Biochemist: A glutamate stands out among the isoleucines and leucines of this site, on a histidine-containing phosphotransfer protein from Papaver.

The target sequence is: MNIPAVESYVQTIKGSSTTIGSQSITLACNEFCRASERNNIAGCHKALLQLIREFYHTKDVFKKIIELERKIIHLATKTHA

The starting design, a 91-residue minibinder, is: MSALREIRAELVEVLTATHRSLREKIIERAEQIVEPAEEGGDDDELEEAIEEYEEFRQAREMIISLLMLMLIMMKIAVDGGGEEEEEEEEQ

Co-folded model of the target and the binder:
Amino acid sequence: MNIPAVESYVQTIKGSSTTIGSQSITLACNEFCRASERNNIAGCHKALLQLIREFYHTKDVFKKIIELERKIIHLATKTHA
Amino acid sequence: MSALREIRAELVEVLTATHRSLREKIIERAEQIVEPAEEGGDDDELEEAIEEYEEFRQAREMIISLLMLMLIMMKIAVDGGGEEEEEEEEQ
């Protein structure tokens, strides 16, 4: 594991997840940082697996959100006052 | 309840899985479309709200794509550090 590179990507993921409001991804990123500060390599691996799981869950939630948003836009362009 | 209001209600329900700040922004912008469309608001204002909403949605899609890319790069950095053997995957 290239800890400096992984930490750099985790920091970027954290910033982007905060922007889209994904608390679960942000928390997993924070767990990685805490484990890294403590030199807890097993904790780092665990946090990264959690980060991957939380990302895919968040992606699924956002897919639903985007689908509903497209429906709203479609109906609004068809609806007249 | 109209179809638009039903879909907005479903959207609000799904948004409970997101952080409050994002949820509030999405709902606010959705209301800027739903209310004028249902109540007969200004067509020009409705069209502007739709364009702004599309830009907001596209920006969120781009952020998700960037997150996916960063996740992939992170996984390569994990494996490239000599952890590749970990996923001999069943060999």
């Amino acid at each position: 594991m290239n800890i400096p590179a992984v930490e750099s990507y985790v920091q970027t993921i954290k910033g982007s997840s905060t922007t889209i409001g994904s608390q679960s991804i942000t928390l997993a990123c924070n767990e990685f940082c805490r484990a890294s500060e403590r030199n807890n390599i097993a904790g780092c691996h665990k946090a990264l697996l959690q980060l991957i799981r939380e990302f895919y869950h968040t992606k699924d939630v956002f897919k639903k959100i985007i689908e509903l948003e497209r429906k709203i836009i479609h109906l609004a362009t068809k609806t007249h006052a | 309840m109209s179809a638009l209001r039903e879909i907005r209600a479903e959207l609000v329900e799904v948004l409970t899985a997101t952080h409050r700040s994002l949820r509030e922004k999405i709902i606010e912008r959705a209301e800027q479309i739903v209310e004028p469309a249902e109540e007969g608001g200004d067509d020009d204002e409705l069209e502007e709200a739709i364009e702004e909403y599309e830009e907001f949605r596209q920006a969120r899609e781009m952020i998700i794509s960037l997150l996916m890319l960063m996740l992939i790069m992170m996984k390569i950095a994990v494996d490239g550090g000599g952890e590749e053997e970990e996923e001999e995957e069943e060999q």

How do they meet?

Structural biologist: Nothing here is measured; the structures and the effects on binding are all computed. That glutamate, target E69, forms a salt bridge with binder R60 and a hydrogen bond with binder Y53. The binder's first helix lies along target I65, L68 and I72, while its long third helix reaches across to target F55, I13 and Y9. Each mutant is built on the running best, and replaces it only if it does better.

Biochemist: Is G41A favourable or unfavourable for binding?

Structural biologist: Strongly unfavourable, by prediction. This binder loop glycine has no stable contact with the target, yet the mutant cannot be placed reliably. The loop may need a backbone shape that glycine adopts more easily.

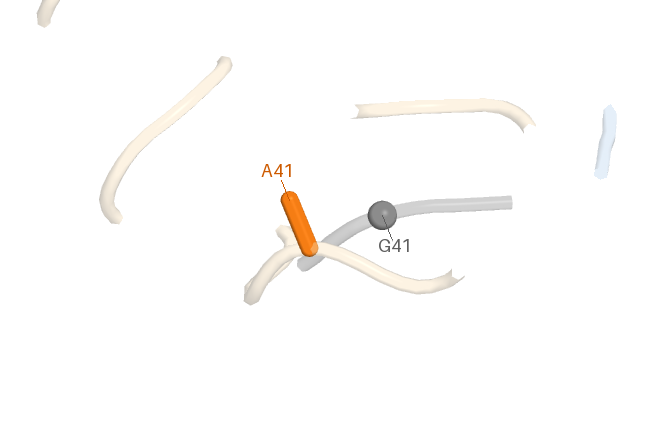
G41A is overlaid on the earlier pose, old side chain gray and new orange, with no target residue, blue in other close-ups, near enough to draw. Throughout, dashed lines are the polar contacts of just the one model drawn; the text goes by what most predictions agree on, which may be fewer bonds.

Biochemist: What does E54V/R57N/E83I do to binding?

Structural biologist: It is predicted to impair binding. All three lie in the third helix. R57 rests against target I66, which asparagine only grazes. Position 54 still skims target I73, and 83 stays out of contact. Lost packing may outweigh relief from the like charge of target R70, but no substitution is isolated.

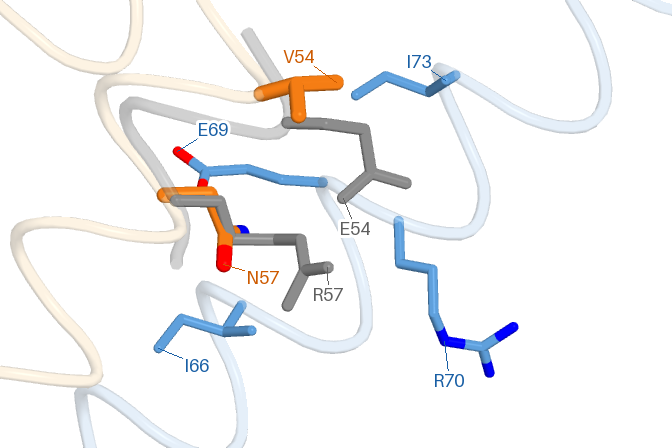
R57N and E54V are shown with target I66, E69, R70 and I73.

Biochemist: Will the target be bound less tightly after E10N/L46W/R57W?

Structural biologist: Yes, far less tightly, the prediction says. Beforehand, E10 meets target L68, L46 brushes target A76 and R57 meets target I66. Afterwards no dependable complex emerges, so the contacts cannot single out a cause.

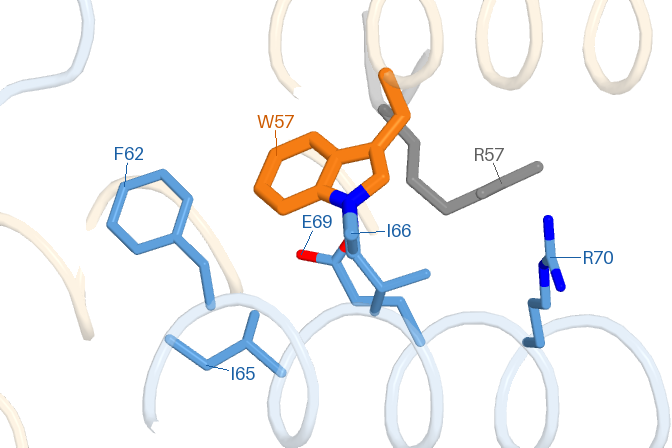
R57W is shown with target F62, I65, I66, E69 and R70.

Biochemist: Is I64F/M70N/M74L favourable or unfavourable?

Structural biologist: It is predicted to be favourable, and becomes the running best. On the third helix, I64 meets only target F62, whereas phenylalanine adds target I20, F55, T58 and K59. L74 keeps target Y9 and L48, trading L51 for V6, V10, I13 and F32. N70 retains target T12 and I13 but leaves Y9, and binder E61 loses its salt bridge to target R70. Fuller packing of two hydrophobic patches probably outweighs the losses, though the credit belongs to the set.

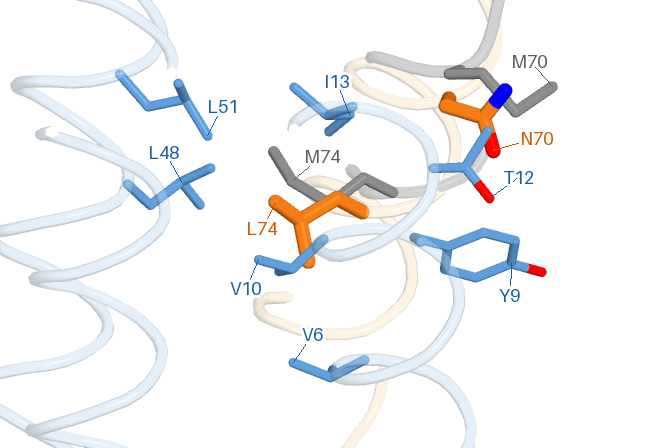
M74L and M70N are shown with target V6, Y9, V10, T12, I13, L48 and L51.

Biochemist: How does R8L affect binding?

Structural biologist: It severely impairs modelled binding. R8, on the first helix, hardly reaches target I72, yet with leucine the binder has no reliable placement. So slight a contact does not explain that.

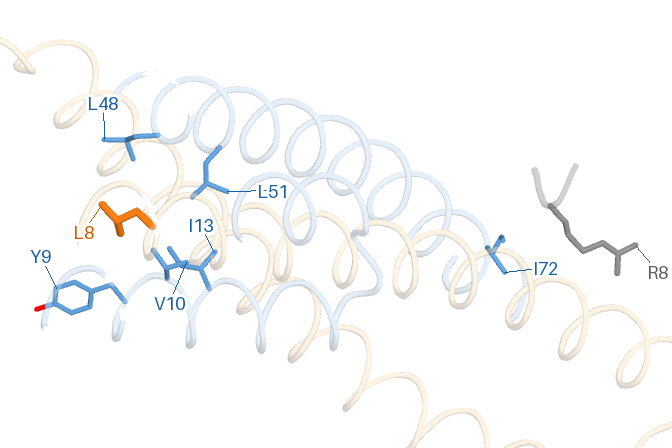
R8L is overlaid on the earlier pose, with target Y9, V10, I13, L48, L51 and I72.

Biochemist: Will the target be held less tightly after L46F?

Structural biologist: No, it is predicted to be held much more tightly, and F46 joins the running best. Leucine, early in the third helix, contacts target H80; phenylalanine spans target A76, T77 and H80. Its broad ring plausibly covers the end of that target helix better.

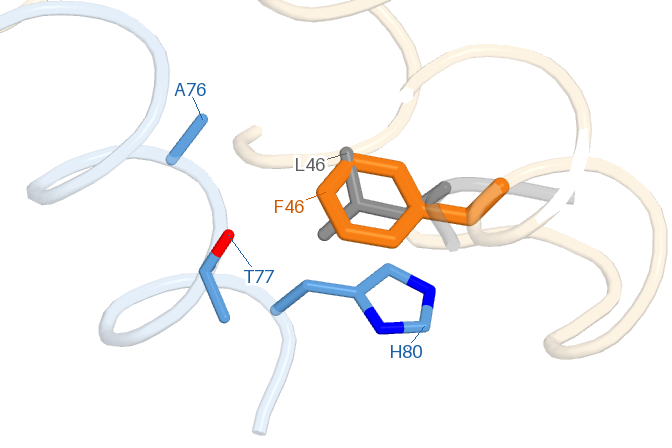
L46F is shown with target A76, T77 and H80.

Biochemist: Does L71A favour binding or disfavour it?

Structural biologist: It is predicted to disfavour it. This third-helix leucine lies against target I13, L51, I52 and F55, and alanine keeps only F55. A methyl group probably leaves that hydrophobic patch underfilled.

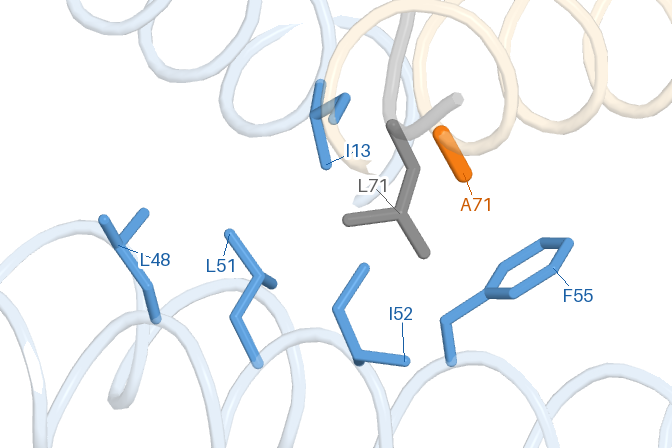
L71A is shown with target I13, L48, L51, I52 and F55.

Biochemist: What does E10A/A17P/I50W do?

Structural biologist: It greatly weakens predicted binding. Positions 10 and 50 keep their target partners, L68 and I73. Proline at 17 leaves target V61, and first-helix L4 and L11 also lose contacts. Proline may distort that helix, but the other substitutions could contribute.

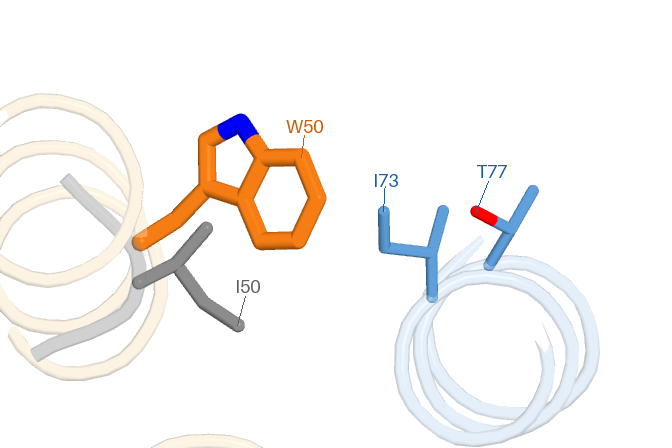
I50W is shown with target I73 and T77.

Biochemist: Is binding any looser after D42E?

Structural biologist: No, it is expected to be about equally tight, so D42 stays. Either acid in this binder loop only skims target H80, and the extra methylene apparently adds little.

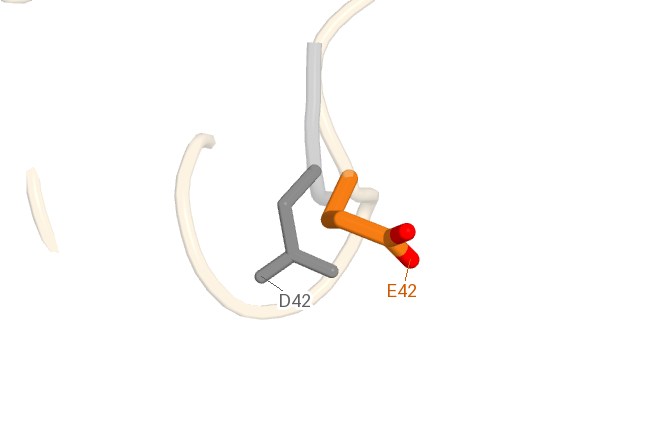
D42E is shown with no target residue near enough to draw.

Biochemist: Is L74E favourable or unfavourable?

Structural biologist: Very unfavourable, as computed. L74 nestles among target V6, Y9, V10, I13, F32 and L48, while glutamate yields no trustworthy complex. Burying a charge among those hydrophobic side chains is probably too costly.

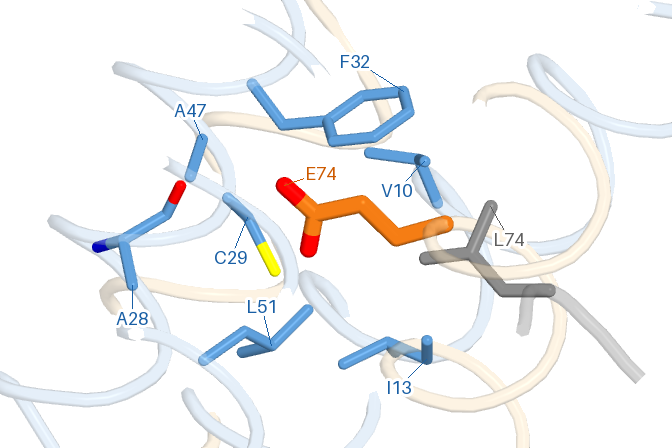
L74E is overlaid on the earlier pose, with target residues including V10, I13, F32 and L51.

Biochemist: What is the effect of M68N?

Structural biologist: It impairs predicted binding. Both side chains reach target F55 from the third helix, but nearby binder L71 loses target I13 and L51 while gaining Y56. A short polar amide may support this hydrophobic cluster less well than methionine.

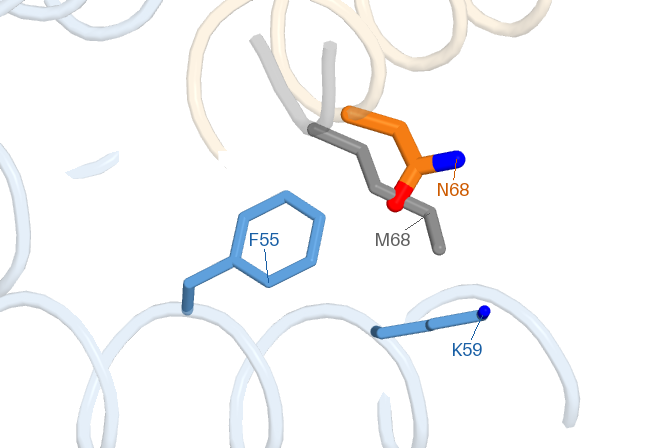
M68N is shown with target F55 and K59.

Biochemist: Will the target be bound less tightly after I63E?

Structural biologist: No, more tightly in the prediction, so E63 enters the running best. The third-helix isoleucine lies against target S16, T19 and I20. Glutamate gives up I20, keeps T19 and hydrogen-bonds to S16. A carboxylate seems to suit this hydroxyl-bearing patch.

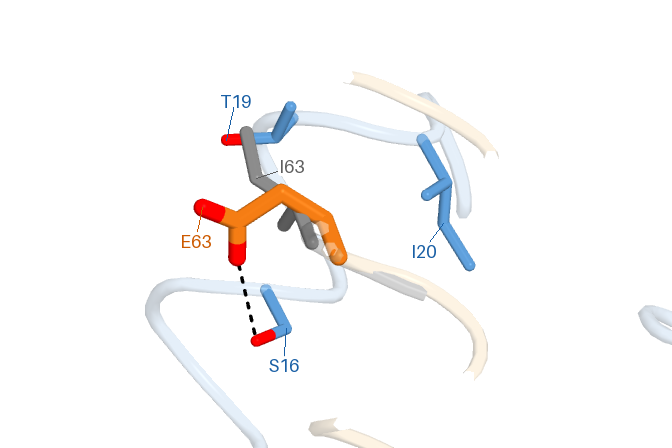
I63E is shown with target S16, T19 and I20.

Biochemist: Is L11Y/H19T/I33Y favourable or unfavourable?

Structural biologist: It is predicted to be highly unfavourable. On the first helix, Y11 gains a hydrogen bond to target E69 but loses target I65. Loop residue 19 loses its backbone hydrogen bond with target G21, and second-helix residue 33 leaves target I72 and I73. The new bond apparently cannot repay those combined losses.

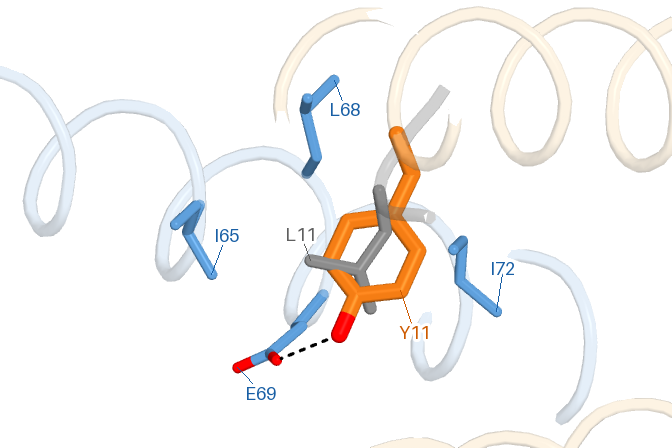
L11Y is shown with target I65, L68, E69 and I72.

Biochemist: What does E38D/Y53H/E85D do to binding?

Structural biologist: It sharply reduces computed binding. H53 still lies against target E69 and I73 but lacks tyrosine's hydrogen bond to E69. Second-helix residue 38 loses a glancing contact with target T79, and binder residue 85 remains unengaged. The missing bond is a plausible cause, though it is not isolated.

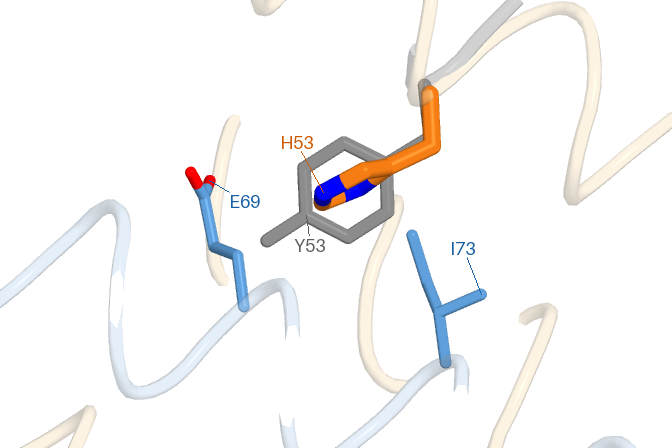
Y53H is shown with target E69 and I73.

Biochemist: Does the hold on the target loosen after G81I?

Structural biologist: No, predicted binding is about the same, and G81 stays. Late in the third helix, glycine just brushes target M1, while isoleucine contacts target M1, I3 and I41. Added contacts at this edge bring no evident benefit.

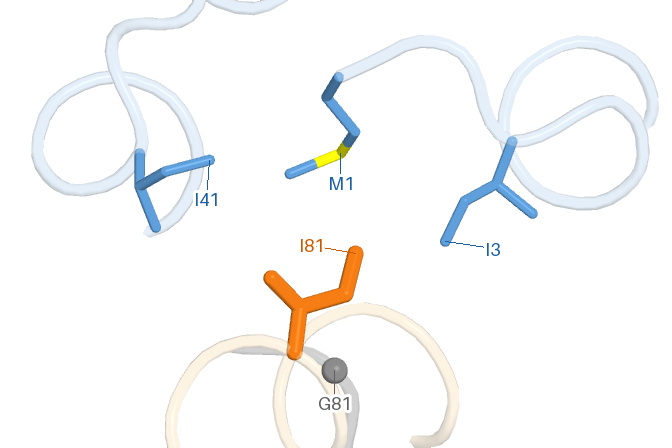
G81I is shown with target M1, I3 and I41.

Biochemist: Is L66F favourable or unfavourable?

Structural biologist: Neither; it looks neutral in the prediction and is not kept. This third-helix position exchanges a faint contact with target S16 for packing against target T12. A small polar partner may offer the ring little.

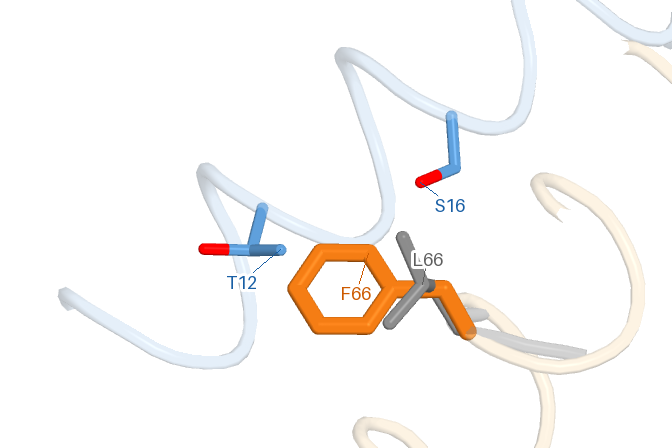
L66F is shown with target T12 and S16.

Biochemist: How does F46G change binding?

Structural biologist: It is predicted to impair binding greatly. The ring's contacts with target A76, T77 and H80 vanish, and binder L4 and L11 lose contacts too. That supports a role for the ring's coverage, although glycine may also destabilize the helix.

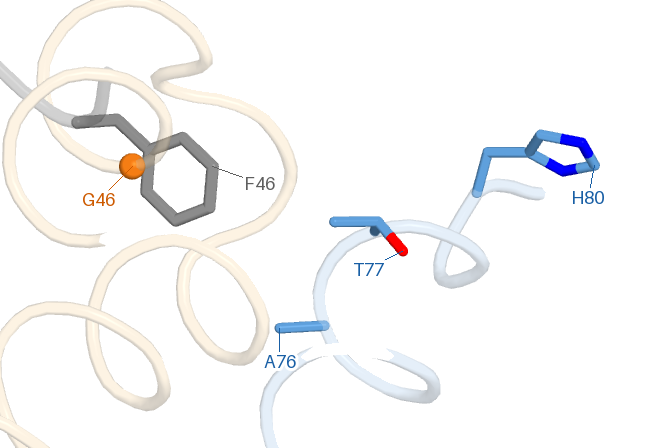
F46G is shown with target A76, T77 and H80.

Biochemist: Will the target be bound less tightly after L15R/Y53L/F64S?

Structural biologist: Yes, much less tightly, as modelled. First-helix residue 15 leaves target I65. L53 still packs but cannot hydrogen-bond to target E69. S64 keeps target F62 and loses I20, F55 and K59. Any of these losses could matter.

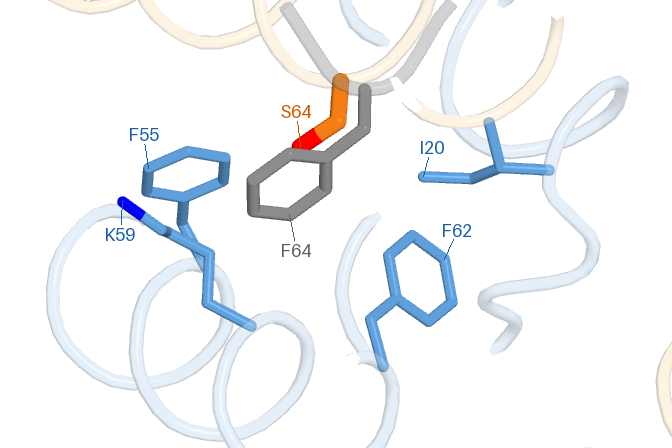
F64S is shown with target I20, F55, K59 and F62.

Biochemist: Is R60Q favourable or unfavourable?

Structural biologist: Strongly unfavourable, by prediction. The salt bridge from this third-helix position to target E69 disappears, and neutral glutamine only grazes target T19, I20 and F62. Binder R57 pairs with E69 instead without rescuing the design, which suggests that the placement of the positive charge matters.

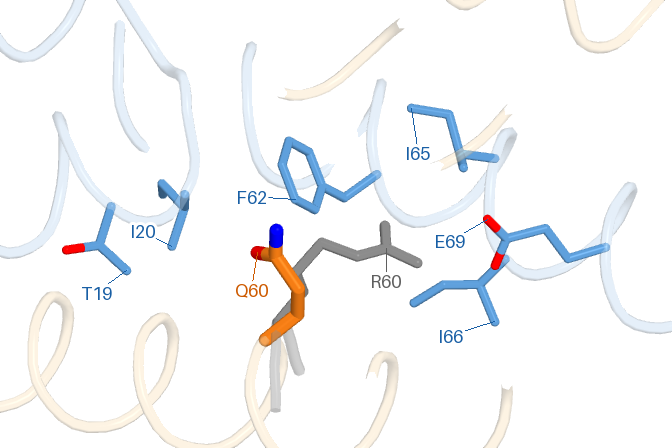
R60Q is shown with target T19, I20, F62, I65, I66 and E69.

Biochemist: Which design is best overall?

Structural biologist: The one carrying L46F/I63E/F64/N70/L74, the last three from I64F/M70N/M74L. It is predicted to bind far better than the start, with a confidently modelled interface.

Its sequence is: MSALREIRAELVEVLTATHRSLREKIIERAEQIVEPAEEGGDDDEFEEAIEEYEEFRQAREMEFSLLMLNLIMLKIAVDGGGEEEEEEEEQ

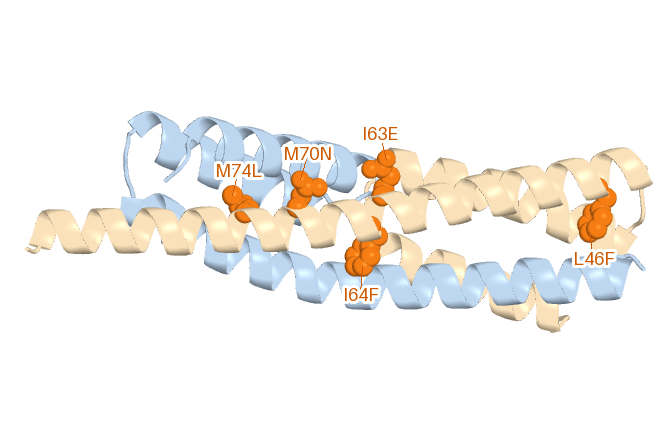
The whole final complex is shown with the target pale blue, the binder pale orange and side chains that differ from the start as orange spheres.

Biochemist: What does this target want from a binder?

Structural biologist: The predictions favour substantial hydrophobic side chains along the binder's third helix: phenylalanine at 46 over target A76, T77 and H80, methionine at 68 and leucine at 71 against target F55, and leucine at 74 among target V10, I13 and F32. Phenylalanine at 64 also looks useful, as does aliphatic packing from binder L11, L15 and I33, though that evidence comes from combined substitutions.

They favour polar groups where a partner awaits: arginine at 60 and probably tyrosine at 53 for target E69, and glutamate at 63 for target S16.

They argue against a buried acid at 74, small side chains at 46 or 71, asparagine at 68, losing the charge at 60 and possibly proline at 17. Extra bulk at 66 or 81 gains nothing evident, while binder G41 and R8 are best kept despite having little contact with the target.